Engineer: What is the target, and where does the binder sit?

Analyst: It is a DUF523 domain-containing protein from Frisingicoccus sp., possibly just one domain of it. A 77-residue helical minibinder uses its first and third helices to cover a surface of loops, strands and short helical stretches. All structures and binding effects here come from prediction, not laboratory measurement.

Engineer: The target sequence is: MKVLVSACLMGRNCKYNGGNNRNAAVLDFVKDKDVVEICPEMLSGLGAPRKSVELVQGCVRSRDGADFTREFQEGVRRAMERIRGEKIDLAVLQSRSPSCGVRQIYDGTFGKRLIDGQGLFARALSEAGIPLMDAAEVPCAGEENPL

The starting binder, our first reference, is: GKLSKAEKKLRKRQFKIAAEVAQSFIKRQEKKLSKKKVKKLKKAIKKMLKKAEKEGLDAQEAIRFIIREFKKFIKRQ

A model of the two together, with the target as the first chain:
């Protein structure tokens, strides 16, 4: 099985604040699989650290109102181009991200409110027929009873 | 609506992937559960996958359904 994984879940320092989202359950799930790591936001040219953003009516905006839609769309385009010719079976994506959110994203108010929705990269992967799994839903490694 | 030949093929592949995801979760439990309980879990998940495919769930919803049922099963042990 070839699995695309949001790069921050693997411990890459590609978050907007320069940190990561290293996820022990995800690392355990993919340890016996062929992994492709992607951060579409690093492919935007904005780097890490960068301004925090949310999706606002299809646009990517920071709290101060700056618009990064083109940069984020270009990051997604480059991500999809990089996996062209790869037979990606499954994508495990970072929760709530404006790029990678699978089930929920922030509502664009910067008030920590969640709505049902998908990030830009999650939508592109889904449209390509790739099944998605939200990293927050991955069961623990079985060192104790799963949640 | 009736699915095209290409859509049926994609759906079948996606549900095969959902089954492989479920098997990966079960594999993590084989060291903690009896062989009888593992067999029971495998049978339950196969039945749920067949039901999800027959009822027209997409593969993403099928994976989420399996994760929830897997967690319920483990919690009862």
């Amino acid at each position: 099985m070839k699995v695309l994984v949001s790069a921050c879940l693997m411990g890459r320092n590609c978050k907007y604040n320069g940190g990561n989202n290293r996820n022990a359950a995800v690392l355990d799930f993919v340890k016996d699989k062929d992994v492709v790591e992607i951060c579409p936001e690093m492919l935007s040219g904005l780097g890490a650290p960068r301004k925090s953003v949310e999706l606002v009516q299809g646009c990517v905006r920071s709290r101060d109102g700056a618009d990064f839609t083109r940069e984020f769309q270009e990051g997604v385009r480059r991500a999809m181009e990089r996996i062209r010719g790869e037979k990606i079976d499954l994508a495990v994506l970072q929760s709530r991200s404006p790029s990678c959110g699978v089930r929920q994203i922030y509502d664009g108010t910067f008030g920590k409110r969640l709505i049902d929705g998908q990030g830009l990269f999650a939508r592109a992967l889904s449209e390509a027929g790739i099944p998605l799994m939200d990293a927050a839903e991955v069961p623990c490694a079985g060192e104790e009873n799963p949640l | 609506g009736k699915l095209s030949k290409a859509e049926k093929k994609l759906r079948k592949r996606q549900f095969k992937i959902a089954a492989e995801v479920a098997q990966s979760f079960i594999k993590r439990q084989e060291k903690k559960l009896s062989k009888k309980k593992v067999k029971k879990l495998k049978k339950a998940i196969k039945k749920m996958l067949k039901k999800a495919e027959k009822e027209g769930l997409d593969a993403q919803e099928a994976i989420r359904f399996i994760i929830r049922e897997f967690k319920k099963f483990i919690k009862r042990q």

All mutations are in the binder. What happens with tyrosine in place of Phe25, lysine in place of Arg28 and valine in place of Ile74?

Analyst: That mutant is a far poorer predicted binder. In helix 1, Tyr25 still rests on target Phe29 and Pro139. Lys28 keeps the salt bridge to target Asp28 but loses arginine's backbone hydrogen bonds and its bridge to target Asp32. In helix 3, Val74 lets go of target Asn145. Any of the three could contribute.

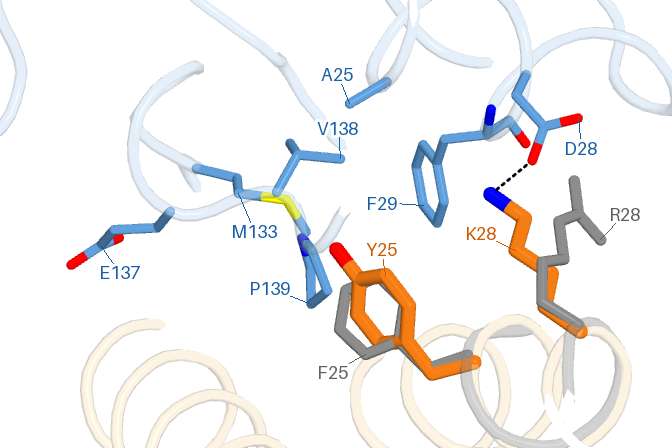
Lysine in place of Arg28 and tyrosine in place of Phe25 near target Asp28, Phe29 and Pro139, with old side chains gray, new ones orange and target residues blue. Dashes in these pictures mark polar contacts in a single prediction; a bond that most other predictions lack is treated as absent in the text.

Engineer: And tyrosine in place of Ile17, asparagine in place of Ser24 and arginine in place of Phe25?

Analyst: It scores far below the reference, with no reliable placement on the target. Ile17 normally lies against target Asp89, and Ser24 and Phe25 against target Phe29. Putting a charge on that hydrophobic patch may be costly.

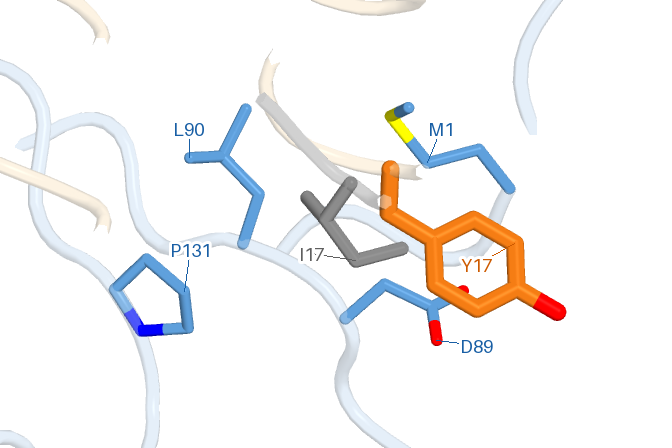
Tyrosine in place of Ile17, overlaid on the reference pose near target Asp89 and Leu90.

Engineer: What about leucine in place of Phe25 and glutamate in place of Lys71?

Analyst: This one underperforms in silico. Leu25 keeps both packing partners, while Glu71, in helix 3, loses the hydrogen bond to target Glu137's backbone and only grazes target Pro139. An acid probably fits poorly beside that glutamate.

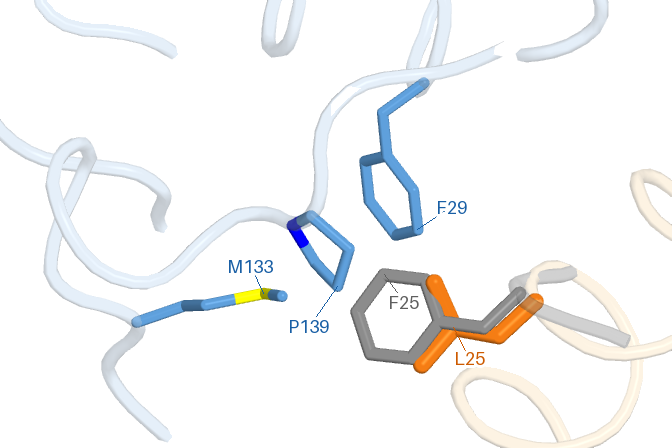
Leucine in place of Phe25 beside target Phe29, Met133 and Pro139.

Engineer: Threonine in place of Gln60, with serine in place of Ile67?

Analyst: It is expected to be a stronger binder and becomes the reference. In helix 3, Gln60 only packed against target Leu132; Thr60 adds hydrogen bonds to that residue's backbone and, through its own backbone, to target Arg103. Ser67 gives up target Met133 but hydrogen-bonds to target Glu137's backbone. Small hydroxyl side chains seem to suit these exposed backbone groups.

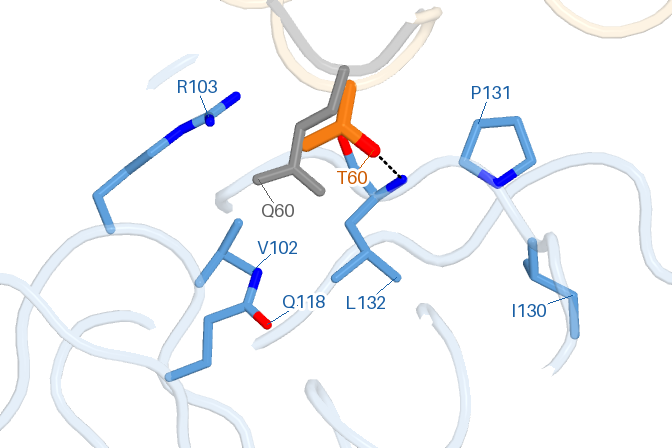
Threonine in place of Gln60 beside target Arg103 and Leu132.

Engineer: How about lysine in place of Leu10 and serine in place of Phe25?

Analyst: The mutant scores below the new reference. Position 10, in helix 1, only brushes target Gly129 either way. Ser25 keeps target Pro139 but loses target Phe29 and Met133, so missing hydrophobic packing is the likelier cause.

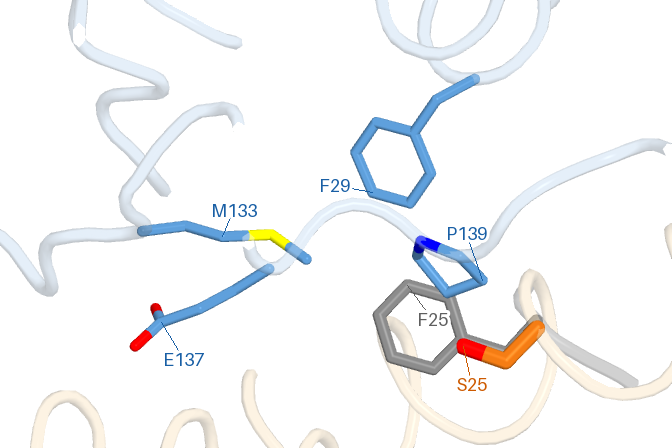
Serine in place of Phe25 near target Phe29, Met133 and Pro139.

Engineer: Arginine in place of Lys27, glutamate in place of Lys32 and methionine in place of Phe70?

Analyst: It scores about level, so the reference stays. Arg27 preserves the salt bridge to target Asp32 but nears the like-charged target Lys33. Glu32, in the loop after helix 1, gains packing on target Ala141, while Met70 largely slips off target Pro139. These may cancel.

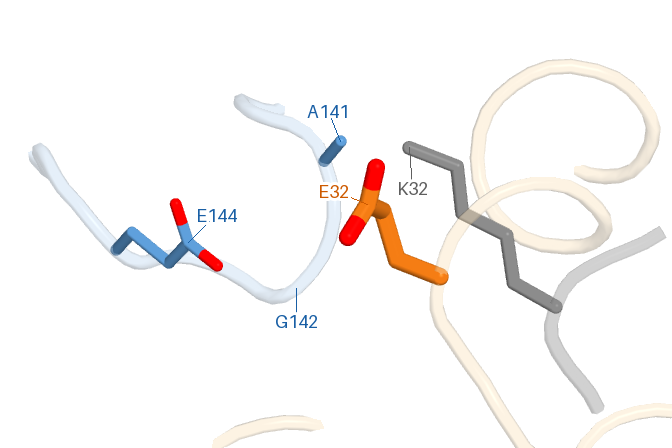
Glutamate in place of Lys32 near target Ala141 and Gly142.

Engineer: Take tryptophan in place of Arg28, valine in place of Thr60 and tyrosine in place of Arg64.

Analyst: A much weaker binder is expected. Trp28 packs broadly but forfeits the salt bridge to target Asp28 and a hydrogen bond to target Pro139's backbone. Val60 loses both of threonine's hydrogen bonds. Tyr64 still lies against target Arg103 and Glu137. Packing apparently cannot replace those polar contacts.

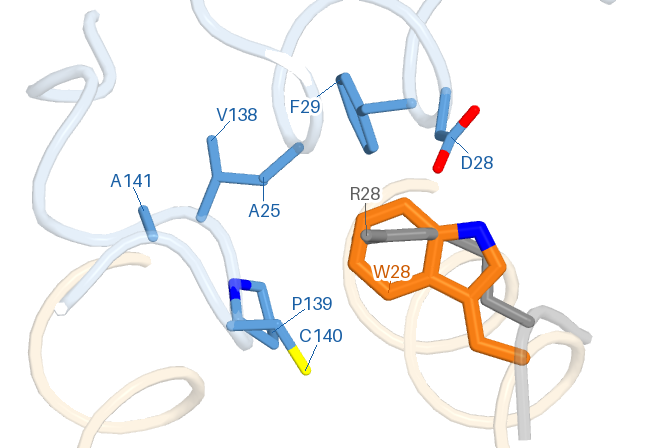
Tryptophan in place of Arg28 among target Asp28, Phe29, Val138 and Pro139.

Engineer: And tryptophan in place of Arg28 alongside valine in place of Gln14?

Analyst: That is a poorer predicted binder. Val14 drops glutamine's faint touch on target Gly129 and Pro131. Trp28 exchanges arginine's polar contacts for packing on target Pro139 and Cys140, and binder Phe25 again loses target Met133. The bulky ring may disturb its neighbours.

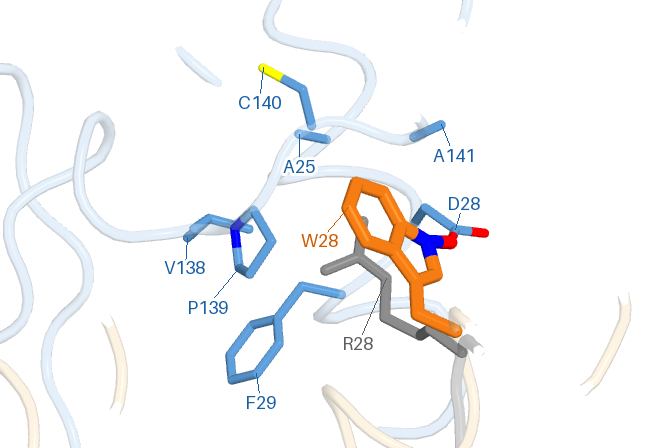
Tryptophan in place of Arg28 beside target Pro139 and Cys140.

Engineer: Phenylalanine in place of both Leu10 and Ile17, plus valine in place of Phe25?

Analyst: It underperforms badly in silico, without a trustworthy pose. Phe17 might crowd isoleucine's spot against target Asp89 and Pro131, and Val25 might underfill the hydrophobic patch, but there are no contacts to confirm either.

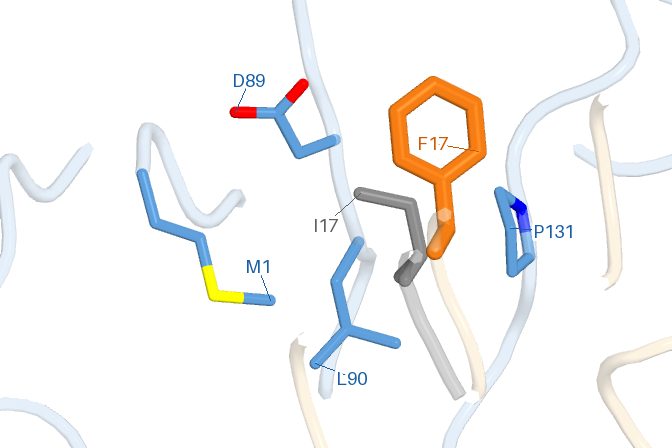
Phenylalanine in place of Ile17, overlaid on the reference pose near target Asp89 and Pro131.

Engineer: What of glutamine in place of Leu10 and valine in place of Thr60?

Analyst: It scores far below the reference. Position 10 remains marginal. Valine resembles threonine in shape and still packs on target Leu132, but both hydrogen bonds vanish, as does binder Glu61's salt bridge to target Arg103. Both Val60 mutants share these losses, suggesting the hydroxyl matters.

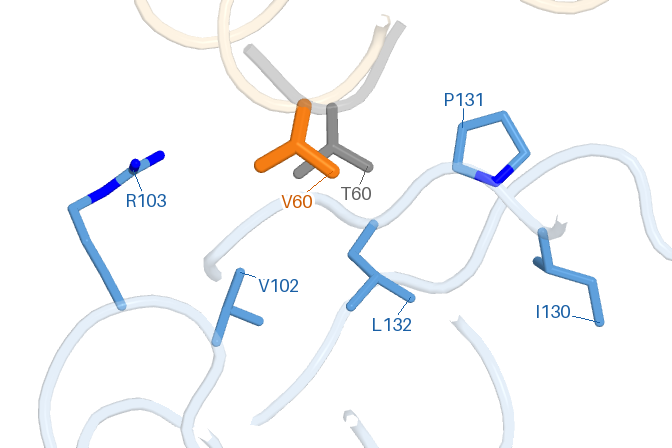
Valine in place of Thr60 beside target Arg103 and Leu132.

Engineer: Tyrosine in place of Arg28 and isoleucine in place of Phe70?

Analyst: Predicted binding is essentially unchanged, and neither is kept. Ile70 still covers target Pro139. Tyr28 trades arginine's polar contacts for packing on target Asp28, Pro139 and Cys140, while binder Lys31 takes over the salt bridge, perhaps compensating.

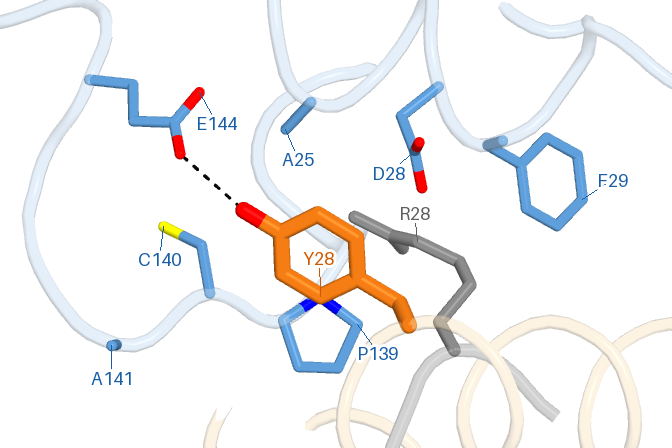
Tyrosine in place of Arg28 near target Asp28, Pro139 and Cys140.

Engineer: Consider alanine in place of Arg28, arginine in place of Lys32 and isoleucine in place of Val38.

Analyst: This mutant outperforms the reference in silico and replaces it. Ala28 gives up arginine's contacts and nestles against target Ala141. Where lysine only skimmed target Gly142, Arg32 packs on it and on Ala141, hydrogen-bonding to the latter's backbone. Position 38, in helix 2, has no lasting contact either way. The small alanine may let this target loop approach, though no mutation is isolated.

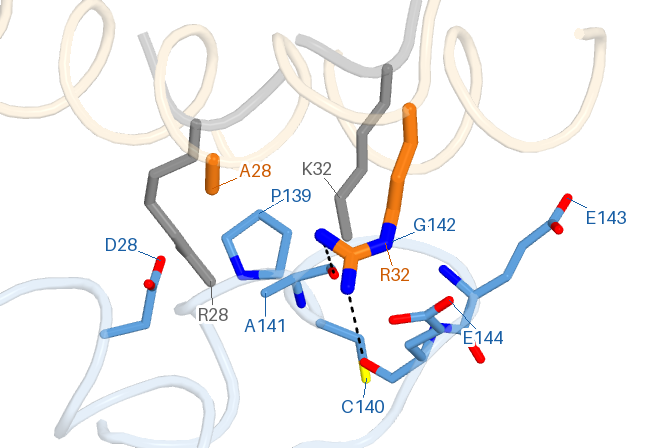
Alanine in place of Arg28 and arginine in place of Lys32 near target Ala141 and Gly142.

Engineer: Methionine in place of Arg13, arginine in place of Ile17 and tryptophan in place of Glu20?

Analyst: It is a far poorer predicted binder, with no dependable pose. Methionine cannot make Arg13's salt bridge to target Asp89, and the two larger side chains may crowd target Met1, which Ile17 and Glu20 both touch.

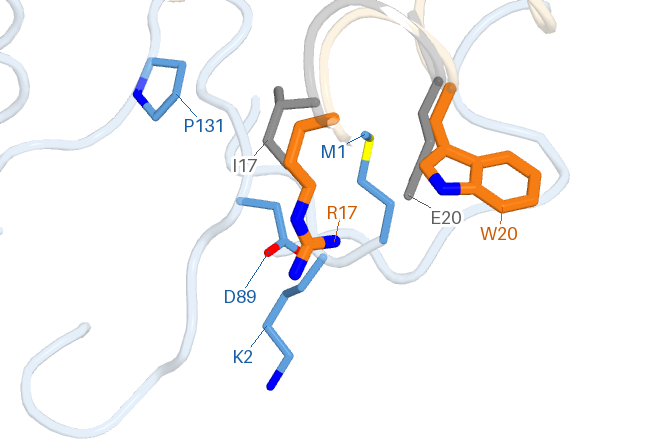
Arginine in place of Ile17 and tryptophan in place of Glu20, overlaid on the reference pose near target Met1 and Asp89.

Engineer: And leucine in place of Arg13 with aspartate in place of Arg64?

Analyst: Expect a weaker binder. Leu13 loses the bridge to target Asp89. Asp64 turns repulsion from target Arg103 into a salt bridge, but sits near the like-charged target Glu137, and binder Glu61 loses its own bridge to that arginine. The charge reversal seems to gain little.

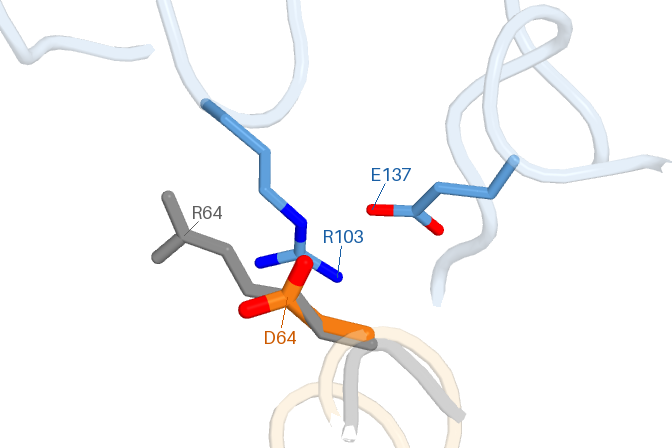
Aspartate in place of Arg64 near target Arg103 and Glu137.

Engineer: Aspartate in place of Glu20 and arginine in place of Lys47?

Analyst: It scores on a par with the reference, which stays. The shorter acid still reaches target Met1, and position 47, in helix 2, has no stable contact with either side chain.

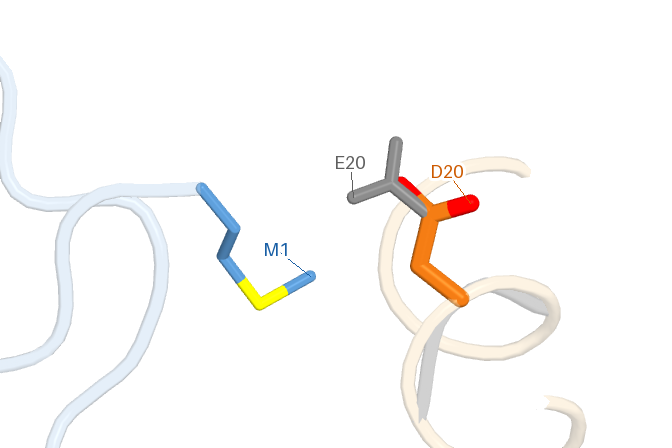
Aspartate in place of Glu20 beside target Met1.

Engineer: What about glutamate in place of Gln29 and arginine in place of Lys75?

Analyst: In silico it performs much the same and is not adopted. Glu29, in helix 1, loses the hydrogen bond to target Cys140's backbone and just grazes target Ala141, so that bond seems dispensable. Position 75 stays uninvolved.

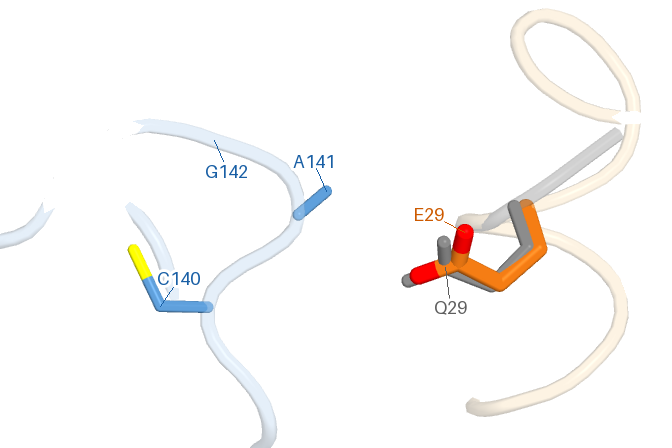
Glutamate in place of Gln29 near target Cys140 and Ala141.

Engineer: Asparagine in place of Phe25 and tyrosine in place of Lys27?

Analyst: It is expected to be a far weaker binder. Asn25 retains target Pro139 but loses target Phe29, Met133 and Val138, and Tyr27 abandons the salt bridge to target Asp32. Both losses probably count.

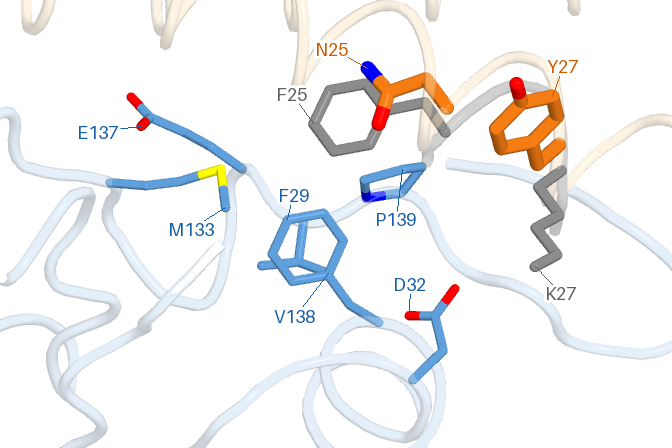
Asparagine in place of Phe25 and tyrosine in place of Lys27 near target Phe29, Asp32 and Pro139.

Engineer: Which design comes out best?

Analyst: The one carrying Ala28, Arg32, Ile38, Thr60 and Ser67. It scores far above the start, with a confidently predicted interface.

Its sequence is: GKLSKAEKKLRKRQFKIAAEVAQSFIKAQEKRLSKKKIKKLKKAIKKMLKKAEKEGLDATEAIRFISREFKKFIKRQ

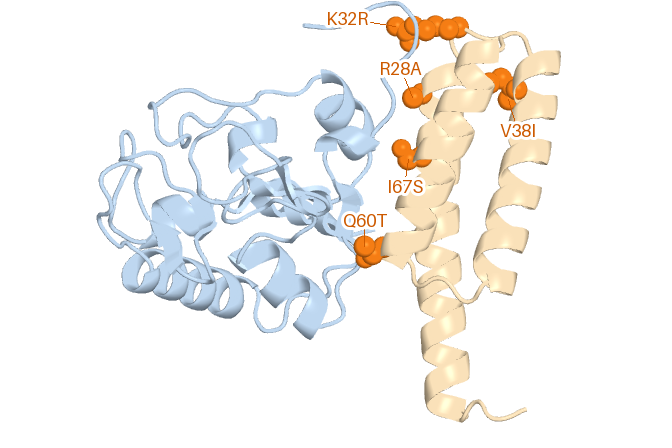
The final complex, target pale blue and binder pale orange, with side chains that differ from the start as orange spheres.

Engineer: So what does this target want from a binder?

Analyst: The predictions favor a hydrophobic centre with polar contacts around it. Binder Phe25 covers target Phe29, Met133, Val138 and Pro139, with Ile17 packing further along the helix. Every mutant replacing either scores lower, though always with other mutations present.

They favor small hydroxyl residues at binder positions 60 and 67 for the target's exposed backbone, and Ala28 with Arg32 against the loop around target Ala141. Positive charges at binder positions 13 and 27 suit target Asp89 and Asp32, while conservative swaps at 20, 29, 47 and 75 appear tolerated. They disfavor small or polar residues at 25, bulky ones at 17, tryptophan at 28, valine at 60 and, more tentatively, acids facing target Glu137.